This site poses a mixed chemical problem: a binder must satisfy the backbone of an exposed strand edge, cover the nonpolar side chains beside it, and accommodate the charged residues around them. The target is a STAS/SEC14 domain-containing protein from Rhodobacterales, possibly just one domain of it, and the binder is a 93-residue miniprotein. All structures and binding outcomes here come from a prediction model, not from measurement.

Target sequence: MFKETLTERDDVIGLVCEGKLTETEFKQMHALLHERLGTTDNPGLVLDLTSFEGYEEPSAMLEDLKVDIAHANDFGRIAVVGERRWCTGARL

Starting binder: ETLNIYLAGDDRPLVLEPLPEDDADAERNVMLYDKRLPPADADDPDLMARGGLMVDVYRDENGDFNARIEAAFPGNLPAARVVVDGVDLPVTQ

This is the structural model for those sequences.
């Protein structure tokens, strides 16, 4: 599952991912990011993956790659927090 | 009560939650992607067009914060400051 953090700031988007993400949850997260990018130009992104355990289904991994490609340049700065395997993975 | 990371002389940091006070072994591991960093792999610009900088923040044996920085791109590390509660951390590469 995921939830939004840092909600009192307009210049950065905070997300925490815990456990496994389903394809539905990933699409919801993607929609949230799209909405926020429409209101703030080049915001920062903080993605806390400390408790993240991966994706529940293989299709969610494929959607994640597509989203990362589409949005890699929309953010000013991106911080990924957690284990190195989640921080340095090409899927983000 | 914040962890602030400044790249290349920025006056606006990336702000993160601090480390837990009651866990002396806690670390904060952060990969930073920034448009100003060189690409991590020039042959794959679609996925890793931005360079990445791994920042590890931890408490030493005295309970003082320290930072370690590792580049995920070729070339020299940019100037970086890591600040906790207004105090610049010693930074190693």
């Amino acid at each position: 599952m995921f939830k939004e953090t840092l909600t009192e700031r307009d210049d950065v988007i905070g997300l925490v991912c815990e456990g496994k993400l389903t394809e539905t949850e990933f699409k919801q997260m993607h929609a949230l990011l799209h909405e926020r990018l429409g209101t703030t130009d080049n915001p920062g992104l903080v993605l806390d993956l400390t408790s993240f355990e991966g994706y529940e289904e293989p299709s969610a991994m494929l959607e994640d790659l597509k989203v990362d490609i589409a949005h890699a340049n929309d953010f000013g700065r991106i911080a990924v927090v957690g284990e190195r395997r989640w921080c340095t993975g090409a899927r983000l | 009560e914040t962890l602030n990371i400044y790249l290349a002389g920025d006056d606006r940091p990336l702000v993160l939650e601090p480390l837990p006070e009651d866990d002396a072994d806690a670390e904060r591991n952060v990969m930073l992607y920034d448009k100003r960093l060189p690409p991590a792999d020039a042959d794959d610009p679609d996925l890793m067009a931005r360079g990445g900088l791994m920042v590890d923040v931890y408490r030493d044996e005295n309970g003082d914060f320290n930072a370690r920085i590792e580049a995920a791109f070729p070339g020299n590390l940019p100037a970086a400051r890591v600040v906790v509660d207004g105090v610049d951390l010693p930074v190693t590469q």

The binder's third strand pairs with the target's edge through backbone hydrogen bonds, from binder Asn29, Met31 and Tyr33 to target Gly82, Val80 and Ile78. Each design mutates the incumbent, the best binder so far, and is compared with it. Mutations are always in the binder, and target residues are labelled as such.

## Design 1: positions 10, 33, 35

Asp10Gln/Tyr33Ile/Lys35Leu alters a salt bridge to target Arg77, a tyrosine that packs on target Ile78 and hydrogen-bonds to the target Cys87 backbone, and a lysine grazing the loop around target Gly76. Computed binding goes down sharply. The model cannot place the variant confidently, so the lost charge and lost ring are only suspects.

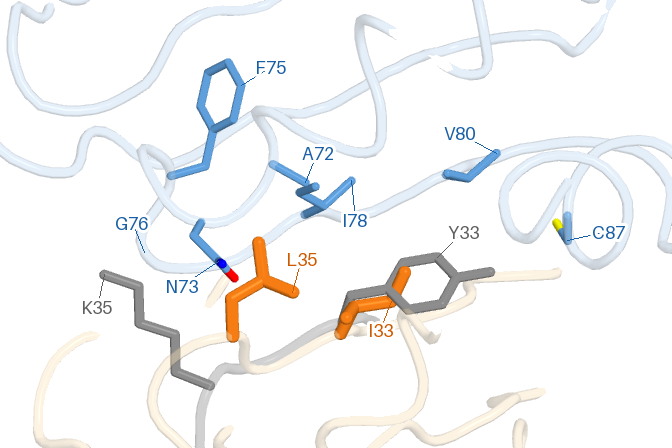
Tyr33Ile and Lys35Leu near target Gly76, Ile78 and Cys87, with old side chains gray, new ones orange and target residues blue, as in all close-ups. The close-ups each come from a single predicted structure, whose polar contacts are dashed; the description keeps to bonds found in a majority of the models.

## Design 2: positions 33, 35, 70

Tyr33Arg/Lys35Phe/Glu70Tyr changes the same tyrosine and lysine, plus a glutamate paired with target Arg84. The design is far inferior by the score, and its placement is uncertain. A charge beside nonpolar target Ile78 could be costly, though any of the three may contribute.

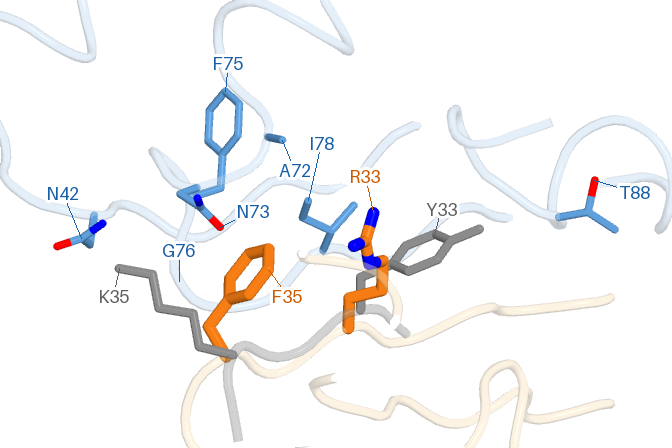
Tyr33Arg and Lys35Phe near target Asn73, Gly76 and Ile78.

## Design 3: positions 5, 32, 70

In Ile5Leu/Leu32Thr/Glu70Lys, the first-strand isoleucine only brushes target Arg77, the leucine rests on target Ala79, and the glutamate pairs with target Arg84. The set is predicted to be strongly deleterious. No reliable complex emerges; shorter, more polar threonine may cover the alanine poorly.

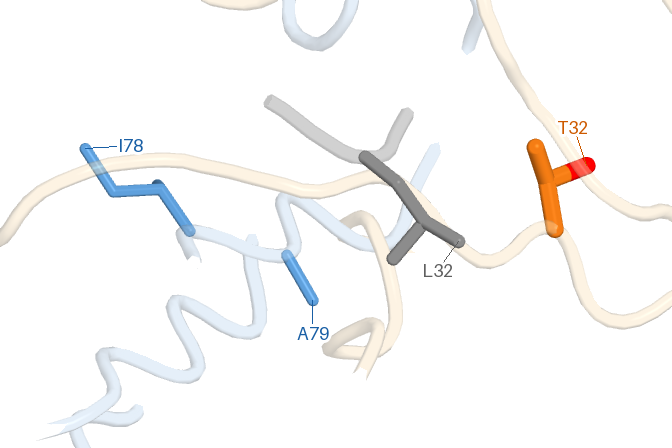
Leu32Thr, overlaid on the earlier pose, with target Ile78 and Ala79.

## Design 4: positions 10, 15, 50

Asp10Glu/Val15Ala/Arg50Asn replaces the partner of target Arg77, a valine against target Arg9, and a loop arginine that hydrogen-bonds to the backbone of target Ala72, Phe75 and Gly76. These mutations are expected to reduce affinity. The docking is again uncertain, but asparagine is probably too short to reproduce the arginine's bonds.

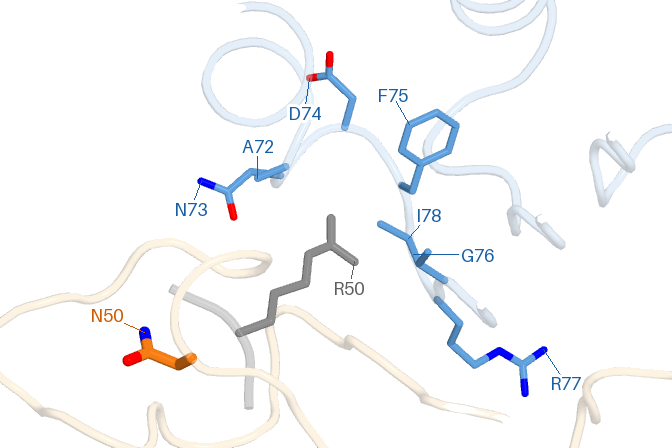
Arg50Asn, overlaid on the earlier pose, with target Ala72, Phe75 and Gly76.

## Design 5: positions 14, 17, 45

Leu14Phe/Glu17Leu/Pro45Glu changes a second-strand leucine lying on target Ala79, along with two residues lacking stable contacts. Computed binding goes up, and this becomes the incumbent. Phe14 spreads across target Val12, Gly44, Leu45, Val46, Arg77, Ile78 and Ala79, Leu17 meets target Val81, and Glu45 makes no lasting contact. Better burial of nonpolar surface probably explains the gain, though the credit cannot be divided.

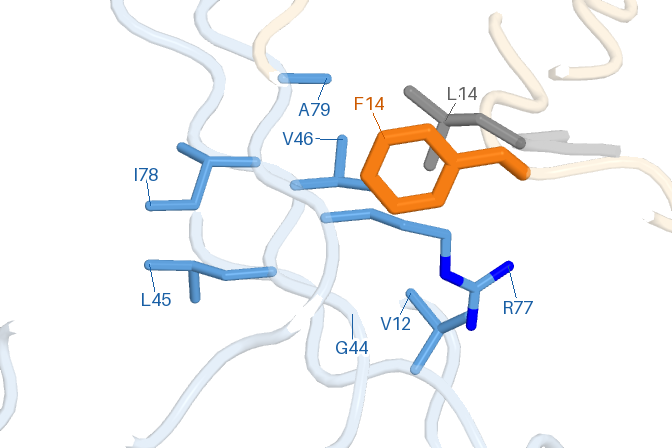
Leu14Phe among target Val12, Gly44, Val46, Arg77 and Ala79.

## Design 6: positions 14, 70, 72

Phe14Leu/Glu70Lys/Ala72Ile removes the newly packed ring, reverses the charge facing target Arg84, and enlarges a loop alanine with no steady partner. The combination is predicted to be neutral, so the incumbent stays. Leu14 covers less surface, Lys70 sits near a like charge, and Ile72 grazes target Thr88. The contacts do not explain this tolerance, but neither Phe14 nor Glu70 appears indispensable here.

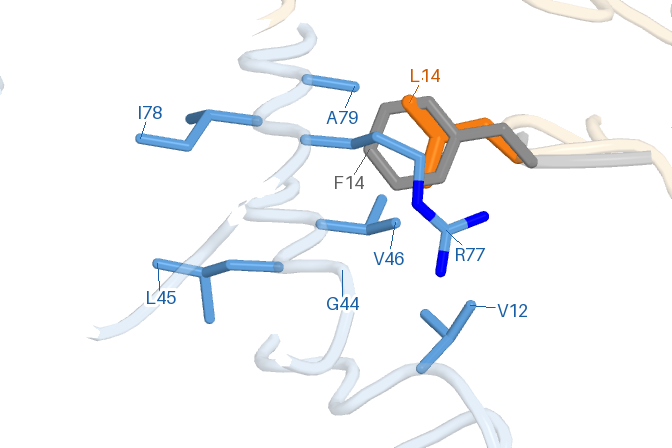
Phe14Leu near target Val46, Arg77 and Ala79.

## Design 7: positions 16, 77, 78

Leu16Gln/Leu77Ala/Pro78Asp replaces a second-strand leucine that skims target Leu6 and Arg9, and two helix residues with no steady target contact. The result is superior by the score and becomes the incumbent. None of the new side chains engages the target, but the binder shifts: its Ala8 backbone bonds to target Arg77, its Asp34 packs there too, and its Asn29 meets target Arg84. The benefit seems indirect.

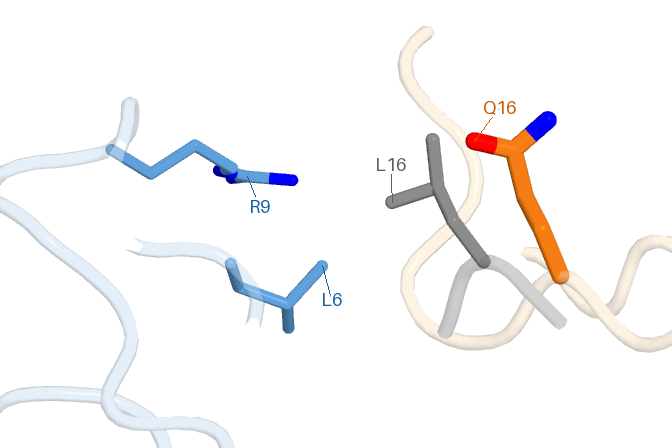
Leu16Gln beside target Leu6 and Arg9.

## Design 8: positions 7, 35, 45

Leu7Arg/Lys35Gln/Glu45Lys alters a leucine against target Arg77, a lysine bonded to the backbone of target Asn73 and Gly76, and a glutamate now paired with target Arg91. This is computed to be highly unfavorable. Arg7 loses contact, Gln35 keeps its hold on target Gly76 but not Asn73, and Lys45 touches target Arg91 without a salt bridge. Adding positive charge near target arginines is a plausible cause.

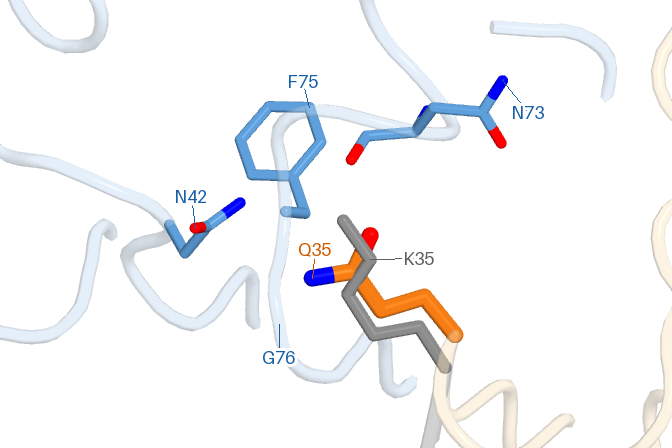
Lys35Gln near target Asn73, Phe75 and Gly76.

## Design 9: positions 17, 32, 47

Leu17Gln/Leu32Phe/Leu47Thr replaces leucines that cover target Val81, Ala79 and Ile78, respectively. A large drop in computed binding follows. Gln17 and Phe32 keep their partners, while Thr47 loses its own. Polar groups probably shield these hydrophobic spots less well, and the ring may fit awkwardly.

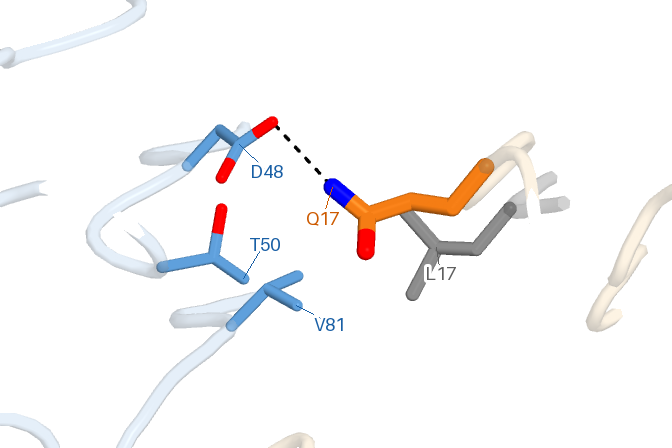
Leu17Gln near target Asp48, Thr50 and Val81.

## Design 10: positions 30, 47, 70

Val30Ala/Leu47Ile/Glu70Lys changes residues touching target Val81, Ile78 and Arg84, in that order. The design is inferior by the score. Ala30 barely reaches the target, Ile47 trades target Ile78 for Ala90, Arg91 and Leu92, and Lys70 faces a like charge. Since Design 6 tolerates Lys70, poorer packing on the target strand is the likelier explanation.

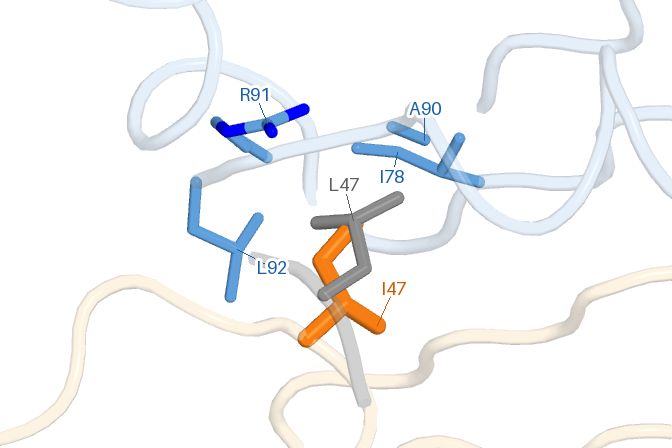
Leu47Ile with target Ile78, Ala90, Arg91 and Leu92.

## Design 11: position 73

Phe73Arg alone replaces a loop residue that has no stable target contact. It is expected to enhance affinity and is carried into the new incumbent. Arg73 has no partner either, yet binder Arg12 gains a salt bridge to target Asp10, and binder Phe14 and Asn29 gain hydrogen bonds to target Arg9 and Gly82. Other bonds disappear, including some to target Arg77. The mutation earns the credit, but its mechanism is unclear.

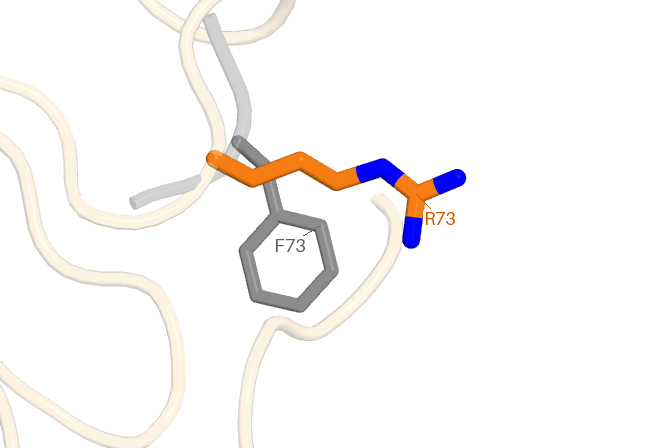
Phe73Arg, with no target residue close enough to draw.

## Design 12: positions 46, 50, 70

Asp46Ile/Arg50Tyr/Glu70Trp replaces an aspartate grazing target Ala90 and Arg91, an arginine now lying on target Leu92, and the glutamate paired with target Arg84. Computed binding goes down steeply. None of the replacements holds a contact, suggesting that hydrophobic bulk is a poor substitute for these charged residues.

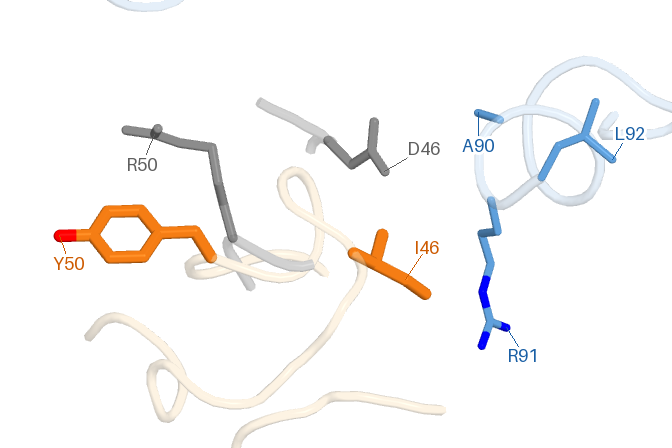
Arg50Tyr and Asp46Ile near target Ala90, Arg91 and Leu92.

## Design 13: positions 31, 36, 45

In Met31Ser/Arg36Lys/Glu45Gln, the methionine packs on target Val80 and Cys87, the arginine lies near target Arg77, and the glutamate pairs with target Arg91. Together the mutations are predicted to be deleterious. Ser31 keeps the strand pairing but stops packing on target Val80, Lys36 makes no contact, and Gln45 forfeits the salt bridge. Those side-chain losses likely outweigh any relief of repulsion.

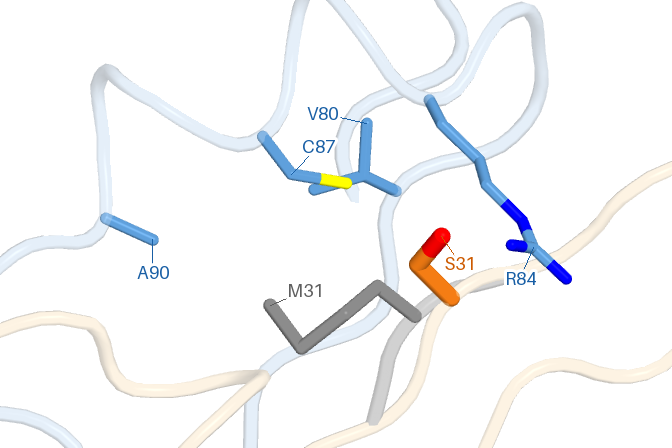
Met31Ser near target Val80 and Cys87.

## Design 14: positions 12, 13, 32

Arg12Asn/Pro13Arg/Leu32Tyr changes an arginine paired with target Asp10 and Asp11, a proline whose backbone bonds to target Arg9, and the leucine over target Ala79. The outcome is computed to be unfavorable. Asn12 and Arg13 merely brush target Arg77, and Tyr32 packs there instead of on the alanine. Both the loop's polar bonds and the strand's fit seem to suffer.

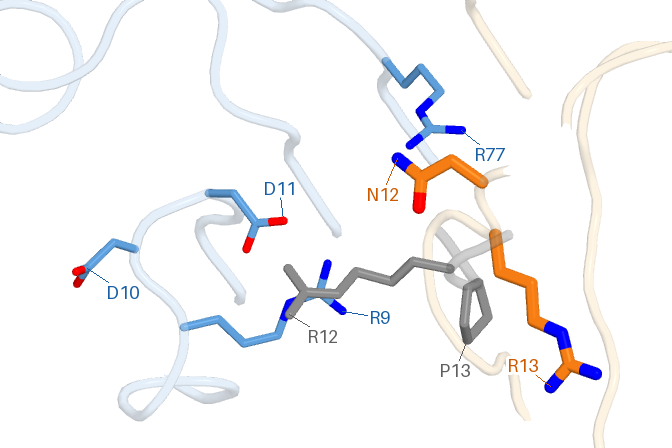
Arg12Asn and Pro13Arg near target Arg9, Asp10, Asp11 and Arg77.

## Design 15: positions 35, 46, 54

Lys35Arg/Asp46Val/Met54Gln alters the lysine lying along target Asn73, Phe75 and Gly76, the aspartate near target Arg91, and a fourth-strand methionine on target Arg84 and Cys87. By the score, this variant is inferior. Arg35 adds a hydrogen bond to target Asn42, and Val46 packs on target Arg91, but packing on target Phe75 and from position 54 onto Cys87 is lost. The new contacts apparently do not compensate.

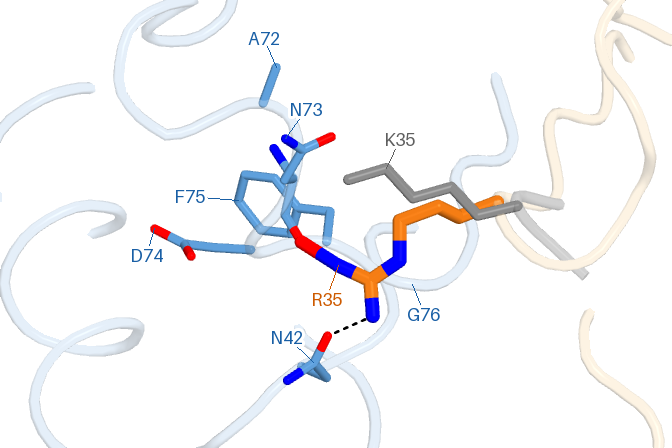
Lys35Arg near target Asn42, Asn73, Phe75 and Gly76.

## Design 16: positions 32, 35, 56

Leu32Thr/Lys35Ile/Asp56Glu replaces the leucine on target Ala79, the lysine bonded to target Asn73, and an aspartate paired with target Arg84. The mutations are expected to reduce affinity greatly. With no dependable structure, the cause is uncertain, although isoleucine lacks lysine's reach and hydrogen-bonding tip, and Thr32 again accompanies a large loss.

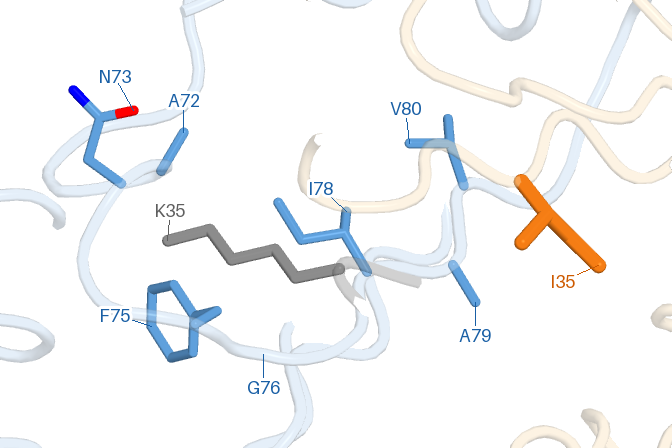
Lys35Ile, overlaid on the earlier pose, with target Asn73, Phe75 and Gly76.

## Design 17: position 68

Arg68Thr changes only a fifth-strand residue without a steady target partner. It is predicted to be deleterious. Thr68 makes no contact either, but binder Arg12, Phe14 and Met54 lose interactions with target Asp10, Arg9 and Arg84, respectively. The arginine may support the interface indirectly; the contacts do not show how.

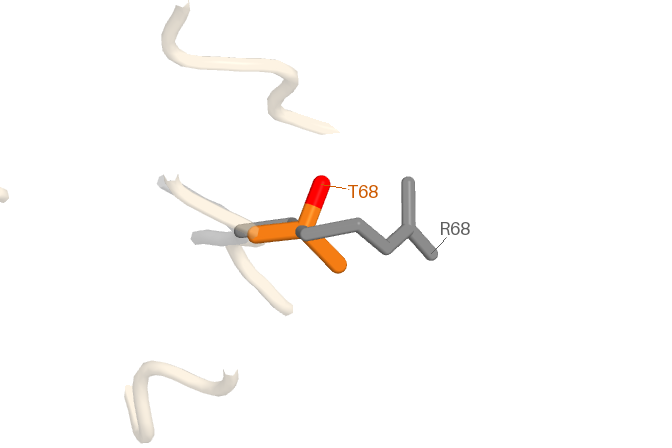
Arg68Thr, with no target residue near enough to draw.

## Design 18: positions 12, 14, 45

Arg12Glu/Phe14Leu/Glu45Asp changes the partner of target Asp10 and Asp11, the ring over target Val46 and its neighbors, and the partner of target Arg91. Computed binding goes down. Glu12 only grazes target Arg9, Leu14 covers less surface, and Asp45 loses its salt bridge, perhaps for lack of reach. As Design 6 tolerates Leu14, the lost charge pairs are the stronger suspects.

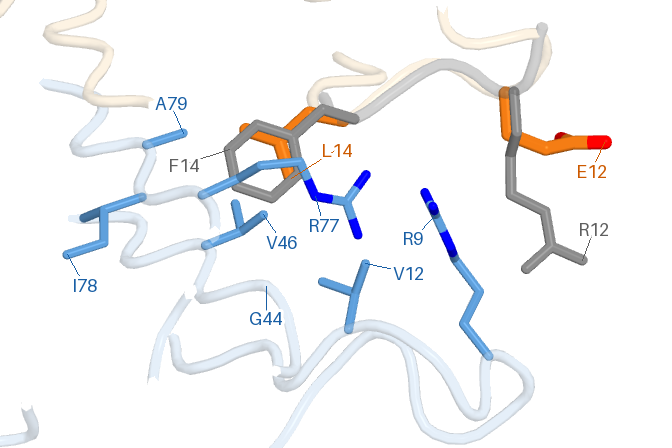
Phe14Leu and Arg12Glu near target Arg9, Val12, Val46 and Ala79.

## Design 19: positions 7, 33, 47

Leu7Ile/Tyr33His/Leu47Ile alters the leucine on target Arg77, the tyrosine whose backbone pairs with target Ile78, and the leucine spanning target Ile78, Ala90, Arg91 and Leu92. This is computed to be unfavorable. His33 retains the pairing and meets target Leu92, but Ile7 scarcely reaches the arginine, and Ile47 leaves target Ile78, as in Design 10. Side-chain branching seems to matter even at equal size.

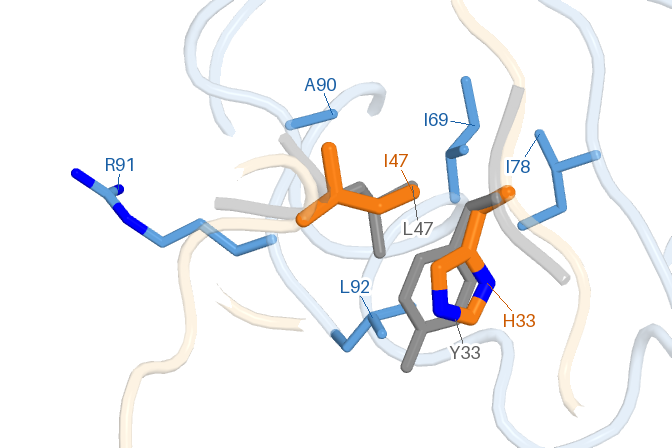
Leu47Ile and Tyr33His near target Ile78, Ala90, Arg91 and Leu92.

## What the target wants

The best binder overall is Design 11, which accumulates Leu14Phe/Leu16Gln/Glu17Leu/Pro45Glu/Phe73Arg/Leu77Ala/Pro78Asp. It is far superior to the start by the score, and its interface is modelled with confidence.

Final binder: ETLNIYLAGDDRPFVQLPLPEDDADAERNVMLYDKRLPPADADDEDLMARGGLMVDVYRDENGDFNARIEAARPGNADAARVVVDGVDLPVTQ

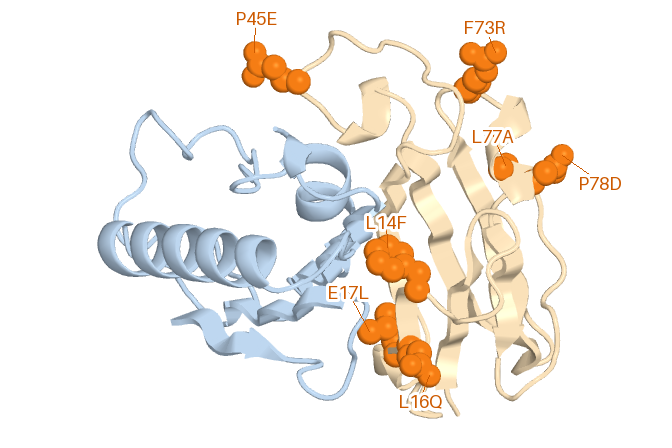
The final complex, with the target pale blue, the binder pale orange, and side chains that differ from the start as orange spheres.

The predictions favor a paired strand surrounded by well-fitted nonpolar side chains. The backbones of binder residues 29, 31, 33 and 35 bond to the target from Gly82 back to Gly76. Around them, binder Leu17 and Val30 cover target Val81, Leu32 covers target Ala79, Leu47 reaches target Ile78, and Met31 and Met54 meet target Cys87. Binder Phe14 fills the patch around target Val46, although leucine can be tolerated there. Every design that replaces binder Leu32, Tyr33 or Lys35 fares worse.

At the rim, the predictions favor complementary charges with enough reach: binder Arg12 for target Asp10 and Asp11, binder Glu45 for target Arg91, and binder Asp10 for target Arg77. Binder Asp56 and Glu70 face target Arg84, though Glu70 appears negotiable. Away from direct contact, arginines at binder positions 68 and 73 are the only preferences established by single mutations; the rest are inferred from combinations.

The computed results argue against shrinking the nonpolar contacts or making them polar, swapping leucine for isoleucine at binder position 47, replacing charged rim residues with hydrophobic bulk, and adding positive charge beside target Arg77 and Arg91.